Mutations in a minibinder directed at the molybdenum transport protein ModE

The site on ModE posed a problem of mixed chemistry. It combined exposed β-strand backbone, which offers hydrogen bonds, with nonpolar helical surface and a scattering of charged and polar side chains. A 70-residue minibinder had to cover the nonpolar parts without leaving polar groups buried and unpaired. All structures and outcomes below are model predictions, and none was tested by experiment.

Target sequence: MTATRFLARMSLDTDVGTALSDTRIRLLEAIEREGSINRAAKVVPLSYKAAWDAIDTMNNLAPEPLVVRVAGGRQGGGTQLTDYGRRIVAMYRALEIEYQSALDRLSERLNEVTGGDIQAFQRLMHSMSMKTSARNQFAGIVTGLRVGGVDYEVRIRLDAENEIAAVITKASAENLELAIGKEVFALVKSSSVMLTTEPSLKLTARNQLWGEVIDIHEGPVNNEVTLALPSGRSVTCVVTADSCKALGLAPGVAACAFFKSSSVILAVYG

Starting binder: DDDDDVLLVDVDLDQFDDPEELAEFFRWLAEWAAANGLEDPRIHARIDDDGRISGFLFIFPPPFADDDDR

Predicted starting complex, target first:
């Protein structure tokens, strides 16, 4: 990798195959602008046959058509995106923009810190991600799977003392191929984690992790509080400055991080 | 499966209050994946019974998972 820039490439697939790529999205955007498959193909560029084949493929594979022919009035018939087609294009471009932006930010940090050494950058970012993420990352092992209707409750052992639960859809559990014994990462947004100092508090939030406050990073409205768990893991939450004061949070104070099982996003290797 | 360290992340669309929250999550995920040396993601849209997108599966292959003879 050079020291100048990471370049992003992504695709969006469906159950029936790769439906969307940069080229196909550019074709859909060109159709929206031009109103004609022939003119859109020239802009992308694609041959007319390739453009027609791509549109036919996308329309046949999608649950709703992405492109339709519009009955003509004064100018004859035309071609336009459906509302579903416009949503798909908007979603793809939003994700693509965020992906490229994230890589650009990492490239800048790589060049500043490591002088372009990609391996050193990867080690540094891994370390920083574990320390400063806006999301909590809990590595663990699946110890239980309970099916309820369309959802699964997944129990995850973090260490000898701590277990958390995630509630996800059946489709999600199947996509991740979850099974007892599988290694998973649980991702929890720091703003979804709440704190209490009361040991007898009964909560509907399924996940409760007791620890000790080790750091409070003050912001203008919110504070970022970090707990150390007995296992050596940390948990970060975002609370208001007023709540932080009201609970008497300071380094050394015992507190419980709690969050709902529905707030847990799962990631797996494999 | 010890040779195919593909990172899989699955989200339900209902886990996000609005589209900007999903975009923020993906931005974070992209940084996290890149920090772990993972390749560009393949994004699989999950379709519900009504034909609407209900979630996403993000697939990040490892940096040398595939042959490079293509």
């Amino acid at each position: 990798m050079t020291a100048t820039r990471f370049l992003a490439r992504m695709s969006l697939d469906t159950d029936v195959g790769t439906a969307l790529s940069d080229t196909r999205i550019r074709l859909l955007e060109a159709i929206e602008r031009e109103g004609s498959i022939n003119r859109a193909a020239k802009v992308v560029p694609l041959s007319y046959k390739a453009a027609w084949d791509a549109i036919d493929t996308m329309n046949n594979l999608a649950p709703e058509p992405l492109v339709v022919r519009v009955a003509g009035g004064r100018q004859g018939g035309g071609t336009q995106l459906t509302d579903y087609g416009r949503r798909i294009v908007a979603m793809y471009r939003a994700l693509e923009i965020e992906y490229q932006s994230a890589l650009d930010r990492l490239s800048e940090r790589l060049n500043e810190v490591t002088g372009g050494d990609i391996q050193a950058f990867q080690r540094l970012m891994h370390s920083m991600s574990m320390k400063t993420s806006a999301r909590n990352q809990f590595a663990g092992i699946v110890t239980g799977l309970r099916v309820g209707g369309v959802d699964y409750e997944v129990r995850i052992r973090l260490d000898a003392e701590n277990e958390i639960a995630a509630v996800i859809t059946k489709a999600s559990a199947e996509n991740l191929e979850l099974a007892i014994g599988k290694e998973v990462f649980a991702l929890v947004k720091s703003s979804s984690v709440m704190l209490t100092t009361e040991p007898s508090l009964k909560l509907t939030a399924r996940n409760q992790l007791w620890g000790e406050v080790i750091d409070i990073h003050e912001g203008p409205v919110n504070n970022e509080v970090t707990l150390a768990l007995p296992s050596g893991r940390s948990v970060t939450c975002v609370v208001t400055a007023d709540s932080c004061k009201a609970l008497g949070l300071a380094p050394g104070v015992a507190a419980c991080a709690f969050f709902k099982s529905s707030s847990v996003i799962l990631a797996v290797y494999g | 499966d010890d040779d195919d360290d593909v990172l899989l992340v699955d989200v339900d669309l209902d886990q996000f209050d609005d589209p900007e929250e999903l975009a923020e999550f993906f931005r974070w995920l992209a940084e996290w994946a890149a920090a772990n040396g993972l390749e560009d993601p393949r994004i699989h849209a999950r379709i519900d019974d009504d034909g609407r997108i209900s979630g996403f599966l993000f697939i990040f292959p490892p940096p040398f998972a595939d042959d490079d003879d293509r």

In the starting model, the binder's first strand paired with the target around Leu266 and Val268, its second strand ran alongside target Ser11, and its helix lay against target Tyr99, Arg135 and Leu187. Each variant was made from, and compared with, the best design so far, called the incumbent. Mutations always refer to binder residues.

(1) Asp40→Glu + Phe56→Asn made predicted binding much weaker. Asp40, in the second strand, had rested against target Arg9, while Phe56, in the third, had no consistent target contact. The variant could not be placed reliably on ModE. Replacing an aromatic ring with a small amide may have disturbed the binder's own packing, but the mutations were not separated.

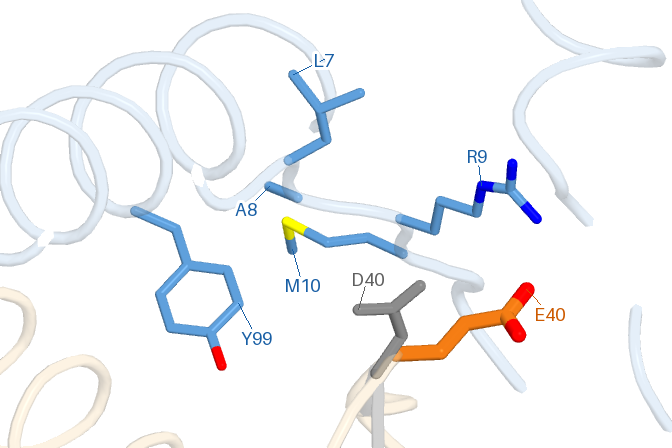
Asp40→Glu near target Arg9, Met10 and Tyr99, with the old side chain gray, the new one orange and target residues blue. Throughout, dashed lines are the polar contacts of just the one model drawn; the text counts only contacts that most of the models share.

(2) Leu7→Ile + Ala34→Lys gave a far poorer predicted binder. Leu7, in the first strand, had lain against target Tyr269, and Ala34, in the helix, had no regular partner on the target. No dependable pose emerged, so the contacts could not show whether the altered branching or the added charge was responsible.

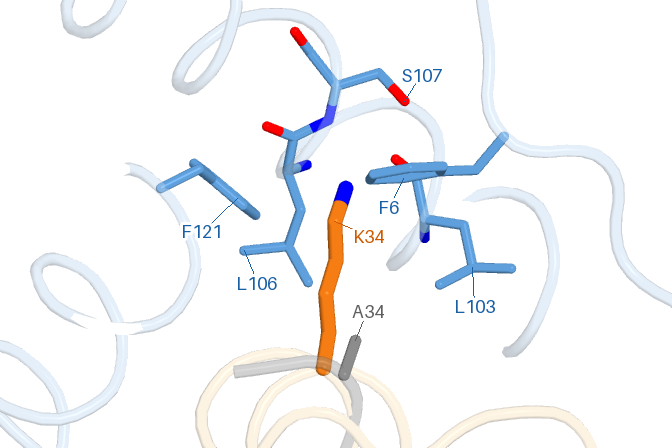
Ala34→Lys, overlaid on the earlier design's pose, near target Phe6, Leu103 and Leu106.

(3) With Val11→Met alone, the binder was predicted to bind worse. Val11 had packed against target Ile265 from the first strand, and the variant's placement was uncertain. Valine is compact and favors strand geometry, so the longer, more flexible methionine probably fitted this position less well.

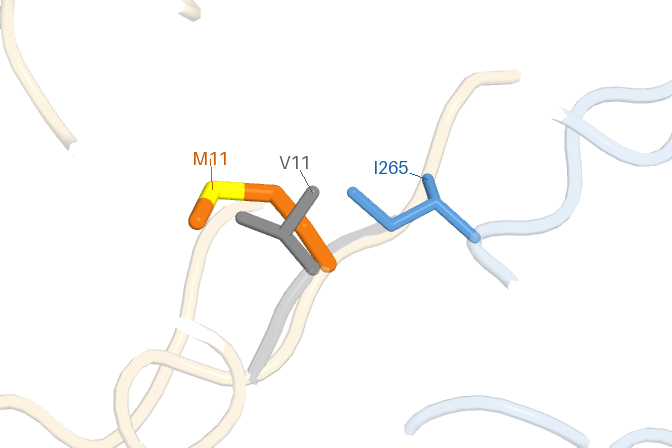
Val11→Met, overlaid on the earlier design's pose, beside target Ile265.

(4) Glu21→Asp + Ala34→Asn left predicted binding about the same. Both lay in the helix, where the shorter acid kept the salt bridge to target Lys189 and Asn34 reached target Phe6. The pose shifted, and binder Phe56 met target Leu95. These added contacts brought no net advantage, and the starting design remained the incumbent.

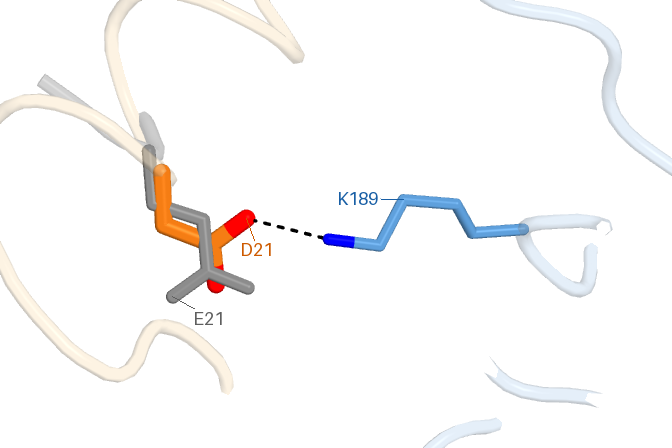
Glu21→Asp beside target Lys189, with the old binder superimposed on the new pose.

(5) Predicted binding was much weaker after Leu7→Tyr + His44→Glu. Leu7 had contacted target Tyr269, and His44, in the second strand, had hydrogen-bonded to target Asp15. The variant had no trustworthy pose. Glutamate would put negative charge near target Asp13 and Asp15, making repulsion a plausible cause, although the tyrosine may also have contributed.

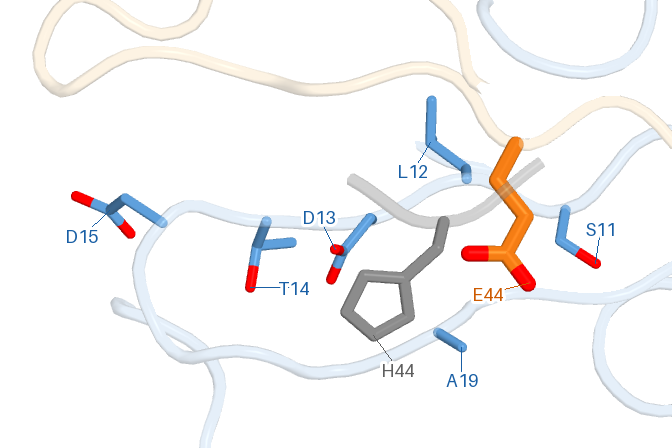
His44→Glu near target Ser11, Asp13, Thr14 and Asp15.

(6) Asp5→Arg + Asp10→Ala was predicted to bind better and became the incumbent. Arg5, in the N-terminal loop, lay against target Tyr269 as the aspartate had. In the first strand, Ala10 gave up side-chain hydrogen bonds to target Ser172 and Asn175 but kept the packing against Ser172 and Leu176 and the backbone pairing with Leu266. As the pose shifted, binder Asp12 hydrogen-bonded to target Ser172, and binder Arg46 to Ser172 and Asn175. Removing a charge beside a leucine while neighbors took over its polar partners may have helped, but the gain belonged to the pair.

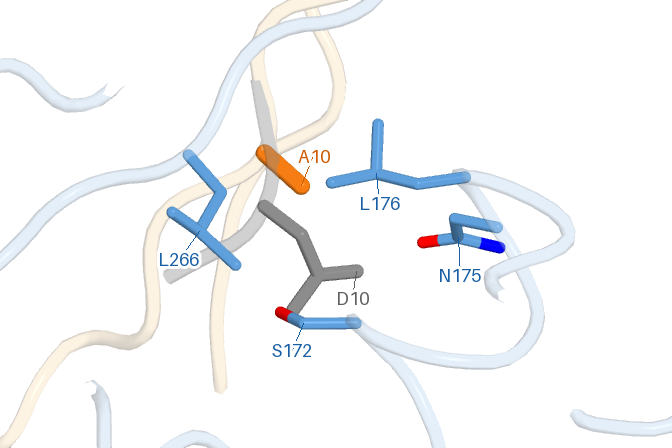
Asp10→Ala among target Ser172, Asn175, Leu176 and Leu266.

(7) Trp28→Asp + Ala45→Glu produced a much poorer predicted binder. Trp28, in the helix, had covered target Arg135 and Leu187, whereas aspartate only grazed Arg135. In the second strand, Ala45 had paired with the backbone of target Ser11 and Asp13 and touched Leu12; Glu45 instead lay against Met91. The pose moved, and binder Glu24 traded its salt bridge with target Arg135 for one with Lys189. Both the loss of a broad ring and the placement of charge against nonpolar surface were likely costs.

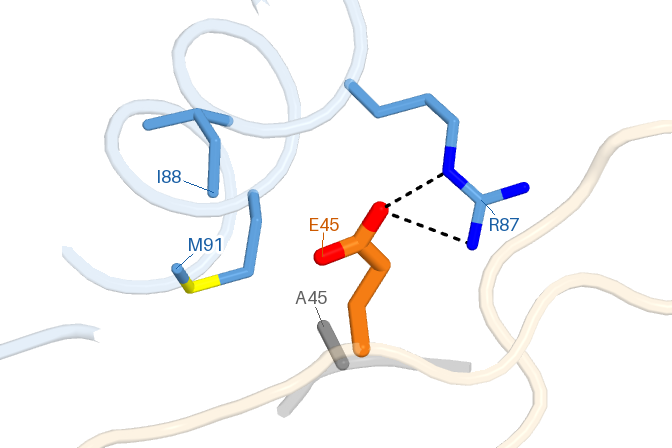
Ala45→Glu near target Arg87, Ile88 and Met91, with the old binder superimposed on the new pose.

(8) Leu7→Phe + Leu8→Ile made no appreciable difference to predicted binding. In the first strand, Phe7 kept the contact with target Tyr269 and extended to Phe185, Ala267 and Val268. Ile8 retained its backbone pairing with target Val268 and added packing against Leu176. The strand evidently accepted these nonpolar replacements, but wider contact did not bring improvement, and neither was kept.

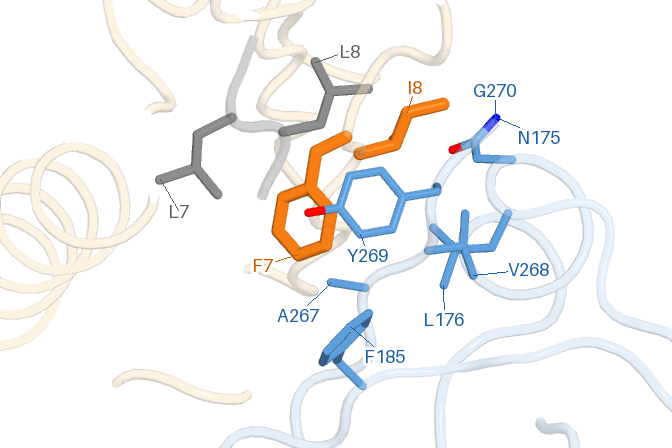
Leu7→Phe and Leu8→Ile near target Leu176, Phe185, Ala267, Val268 and Tyr269.

(9) The variant Phe16→Tyr + Arg46→Trp was predicted to bind far worse. Phe16, in a loop, had packed against target Ile265. Arg46, in the second strand, had touched target Ala171 and hydrogen-bonded to Ser172 and Asn175. No reliable complex was obtained. A rigid indole would struggle to reproduce arginine's reach and hydrogen bonding, and a new hydroxyl beside isoleucine might have lacked a partner; either could account for the loss.

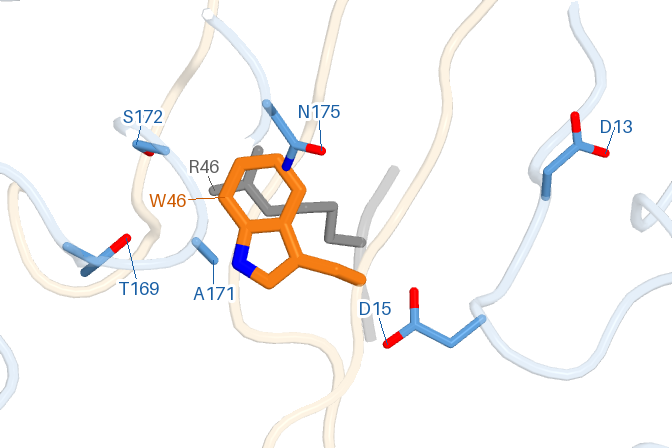
Arg46→Trp near target Thr169, Ala171, Ser172 and Asn175.

(10) Pro41→Val made predicted binding stronger and was carried forward. Proline, in the second strand, had made a backbone hydrogen bond with target Arg9 and touched Tyr99. Valine preserved these contacts, extended the backbone pairing to target Ser11 and packed against Met10. Unlike proline, valine has a backbone NH and suits a β-strand, which probably allowed fuller pairing. Elsewhere, binder Trp28 gained contacts with target Ser133 and Gln137, and Phe26 with Glu98, while the binder's Glu21 lost target Lys189 and its Phe56 drew away from Leu95.

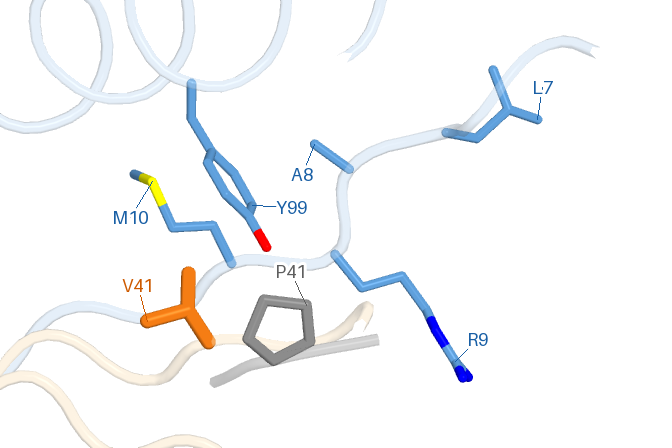
Pro41→Val near target Arg9, Met10 and Tyr99.

(11) Ala10→Met weakened predicted binding. Methionine kept alanine's contacts with target Ser172, Leu176 and Leu266 and added Asn175. However, the binder's helix lost packing, at Phe26 against target Tyr99 and at Trp28 and Trp32 against target Gln137. The extra bulk on the strand may have prevented the helix from seating closely.

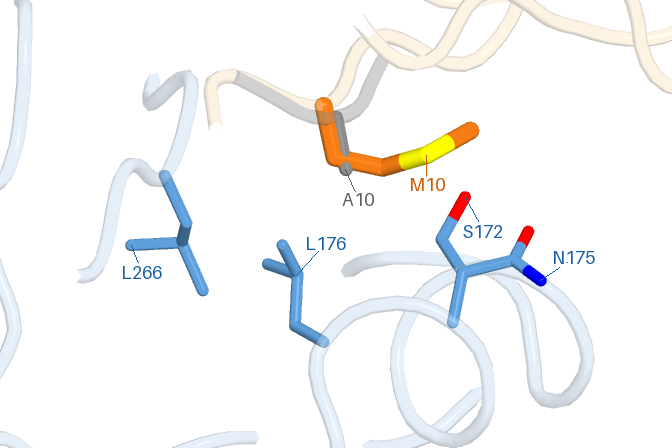
Ala10→Met among target Ser172, Asn175, Leu176 and Leu266.

(12) Phe26→Leu + Phe56→Tyr yielded a better predicted binder, which replaced the incumbent. In the helix, Leu26 still touched target Leu95 and Glu98 but no longer Tyr99. In the third strand, Phe56 had only brushed target Leu95, whereas Tyr56 packed against both Met91 and Leu95. Binder Ala30 and Ala34 reached target Leu103 and Phe6, respectively. Binder Glu39 exchanged a hydrogen bond to target Tyr99 for backbone pairing with Arg9, and Glu31 lost its salt bridge to target Arg105. A smaller residue at position 26 may have let the helix settle while tyrosine covered the adjacent surface, but their shares were unresolved.

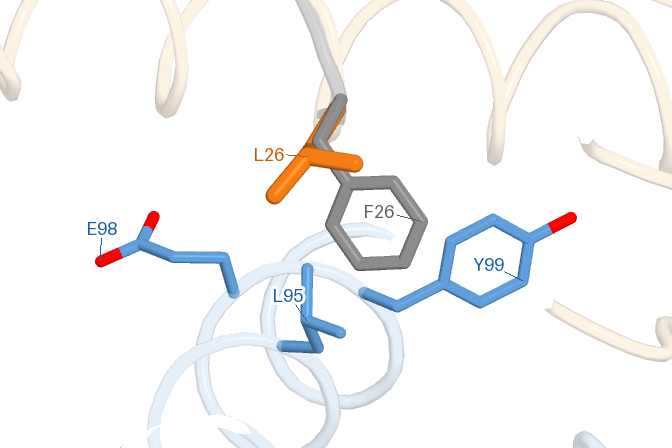
Phe26→Leu against target Leu95, Glu98 and Tyr99.

(13) Predicted binding was essentially unchanged by Asp40→Gly. Aspartate had formed a salt bridge with target Arg9, which glycine scarcely touched. Backbone hydrogen bonds from binder Glu39 to target Arg9 and from binder Gly51 to target Arg87 also disappeared. The salt bridge thus seemed dispensable, perhaps because water competes well for such charges. The incumbent kept Asp40.

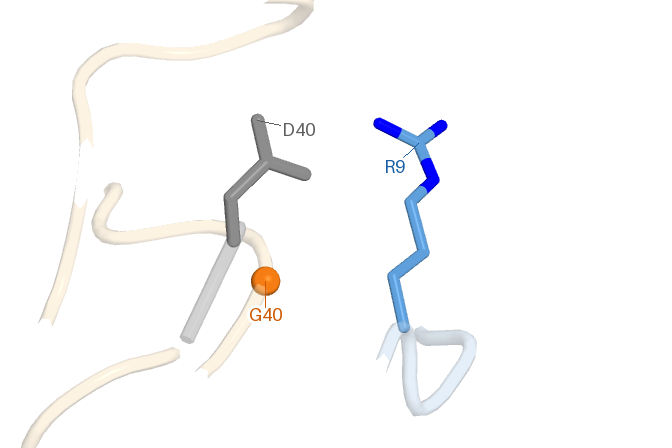
Asp40→Gly beside target Arg9.

(14) Val11→Tyr + Arg42→Leu led to much weaker predicted binding. Tyr11 did not maintain valine's packing against target Ile265. In the second strand, Leu42 forfeited the salt bridge to target Asp13 and lay against target Leu7 and Arg9 in a shifted pose. Binder Gln15 lost its hydrogen bonds to the backbone of target Ser262 and Val264, and binder Asp40 its salt bridge to Arg9. The result agreed with variant 3 in suggesting little room at position 11, though the lost arginine may have mattered too.

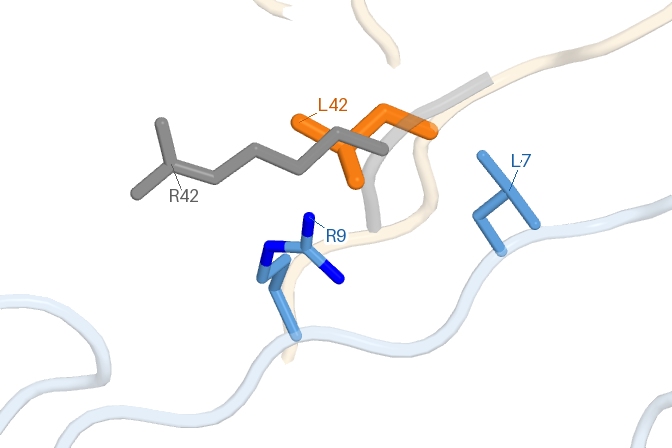
Arg42→Leu near target Leu7 and Arg9, with the old binder superimposed on the new pose.

(15) Trp32→Phe + Glu39→Asp was predicted to bind about as well as the incumbent and was not retained. In the helix, Phe32 replaced tryptophan's hydrogen bond to target Gln137 with packing on the same residue. In the following loop, Asp39 kept the pairing with target Arg9, which relied on backbone atoms. Binder Gly51 lost its hydrogen bond to target Arg87 without evident penalty.

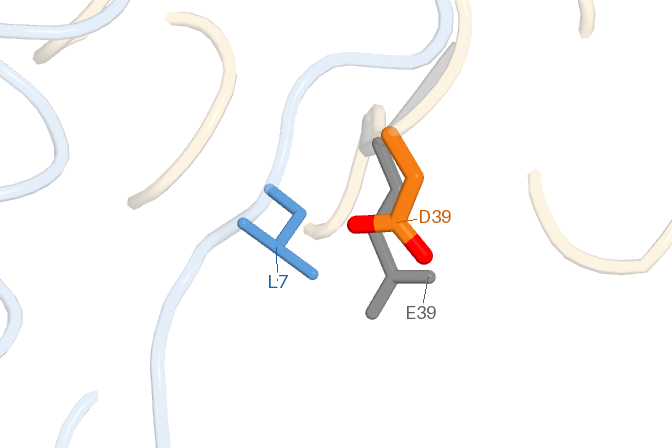
Glu39→Asp near target Leu7.

The best design was variant 12, which carried Asp5→Arg + Asp10→Ala + Phe26→Leu + Pro41→Val + Phe56→Tyr. It was predicted to bind far better than the starting design, and its interface was modelled with confidence.

Final binder: DDDDRVLLVAVDLDQFDDPEELAEFLRWLAEWAAANGLEDVRIHARIDDDGRISGYLFIFPPPFADDDDR

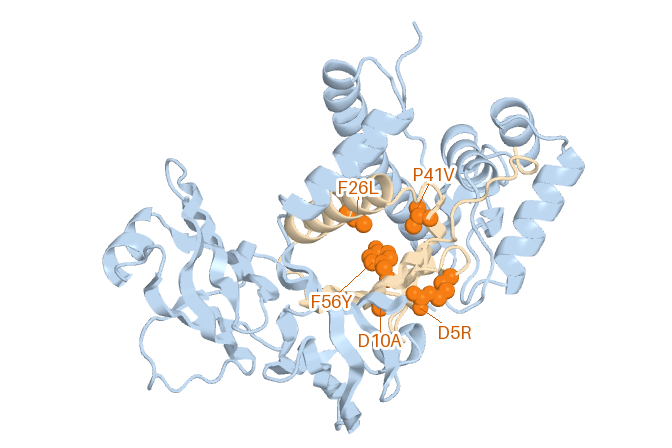
The final complex, with the target pale blue, the binder pale orange and side chains that differ from the start shown as orange spheres.

Overall, the predictions favored a binder that paired with two stretches of target backbone: binder residues 6–10 with target Leu266–Gly270, and binder residues 39–45 with target Arg9–Asp13. Single mutations gave the clearest preferences, namely valine over proline at binder position 41, alanine over methionine at 10, and valine over methionine at 11.

Evidence from paired mutations was less certain. It favored Leu26 and Tyr56 against the surface around target Leu95, and a large aromatic residue at 28 over target Arg135 and Leu187. It also supported keeping binder Phe16 on target Ile265, Arg42 and His44 facing target Asp13 and Asp15, and Arg46 donating hydrogen bonds to target Ser172 and Asn175.

Conservative changes at binder positions 8, 21, 32 and 39 appeared tolerable, as did phenylalanine at 7 and glycine at 40. The predictions argued against proline within the paired strand, added bulk at positions 10 and 11 and, more tentatively, acidic residues at 28, 44 or 45. Extra contacts alone did not ensure stronger predicted binding.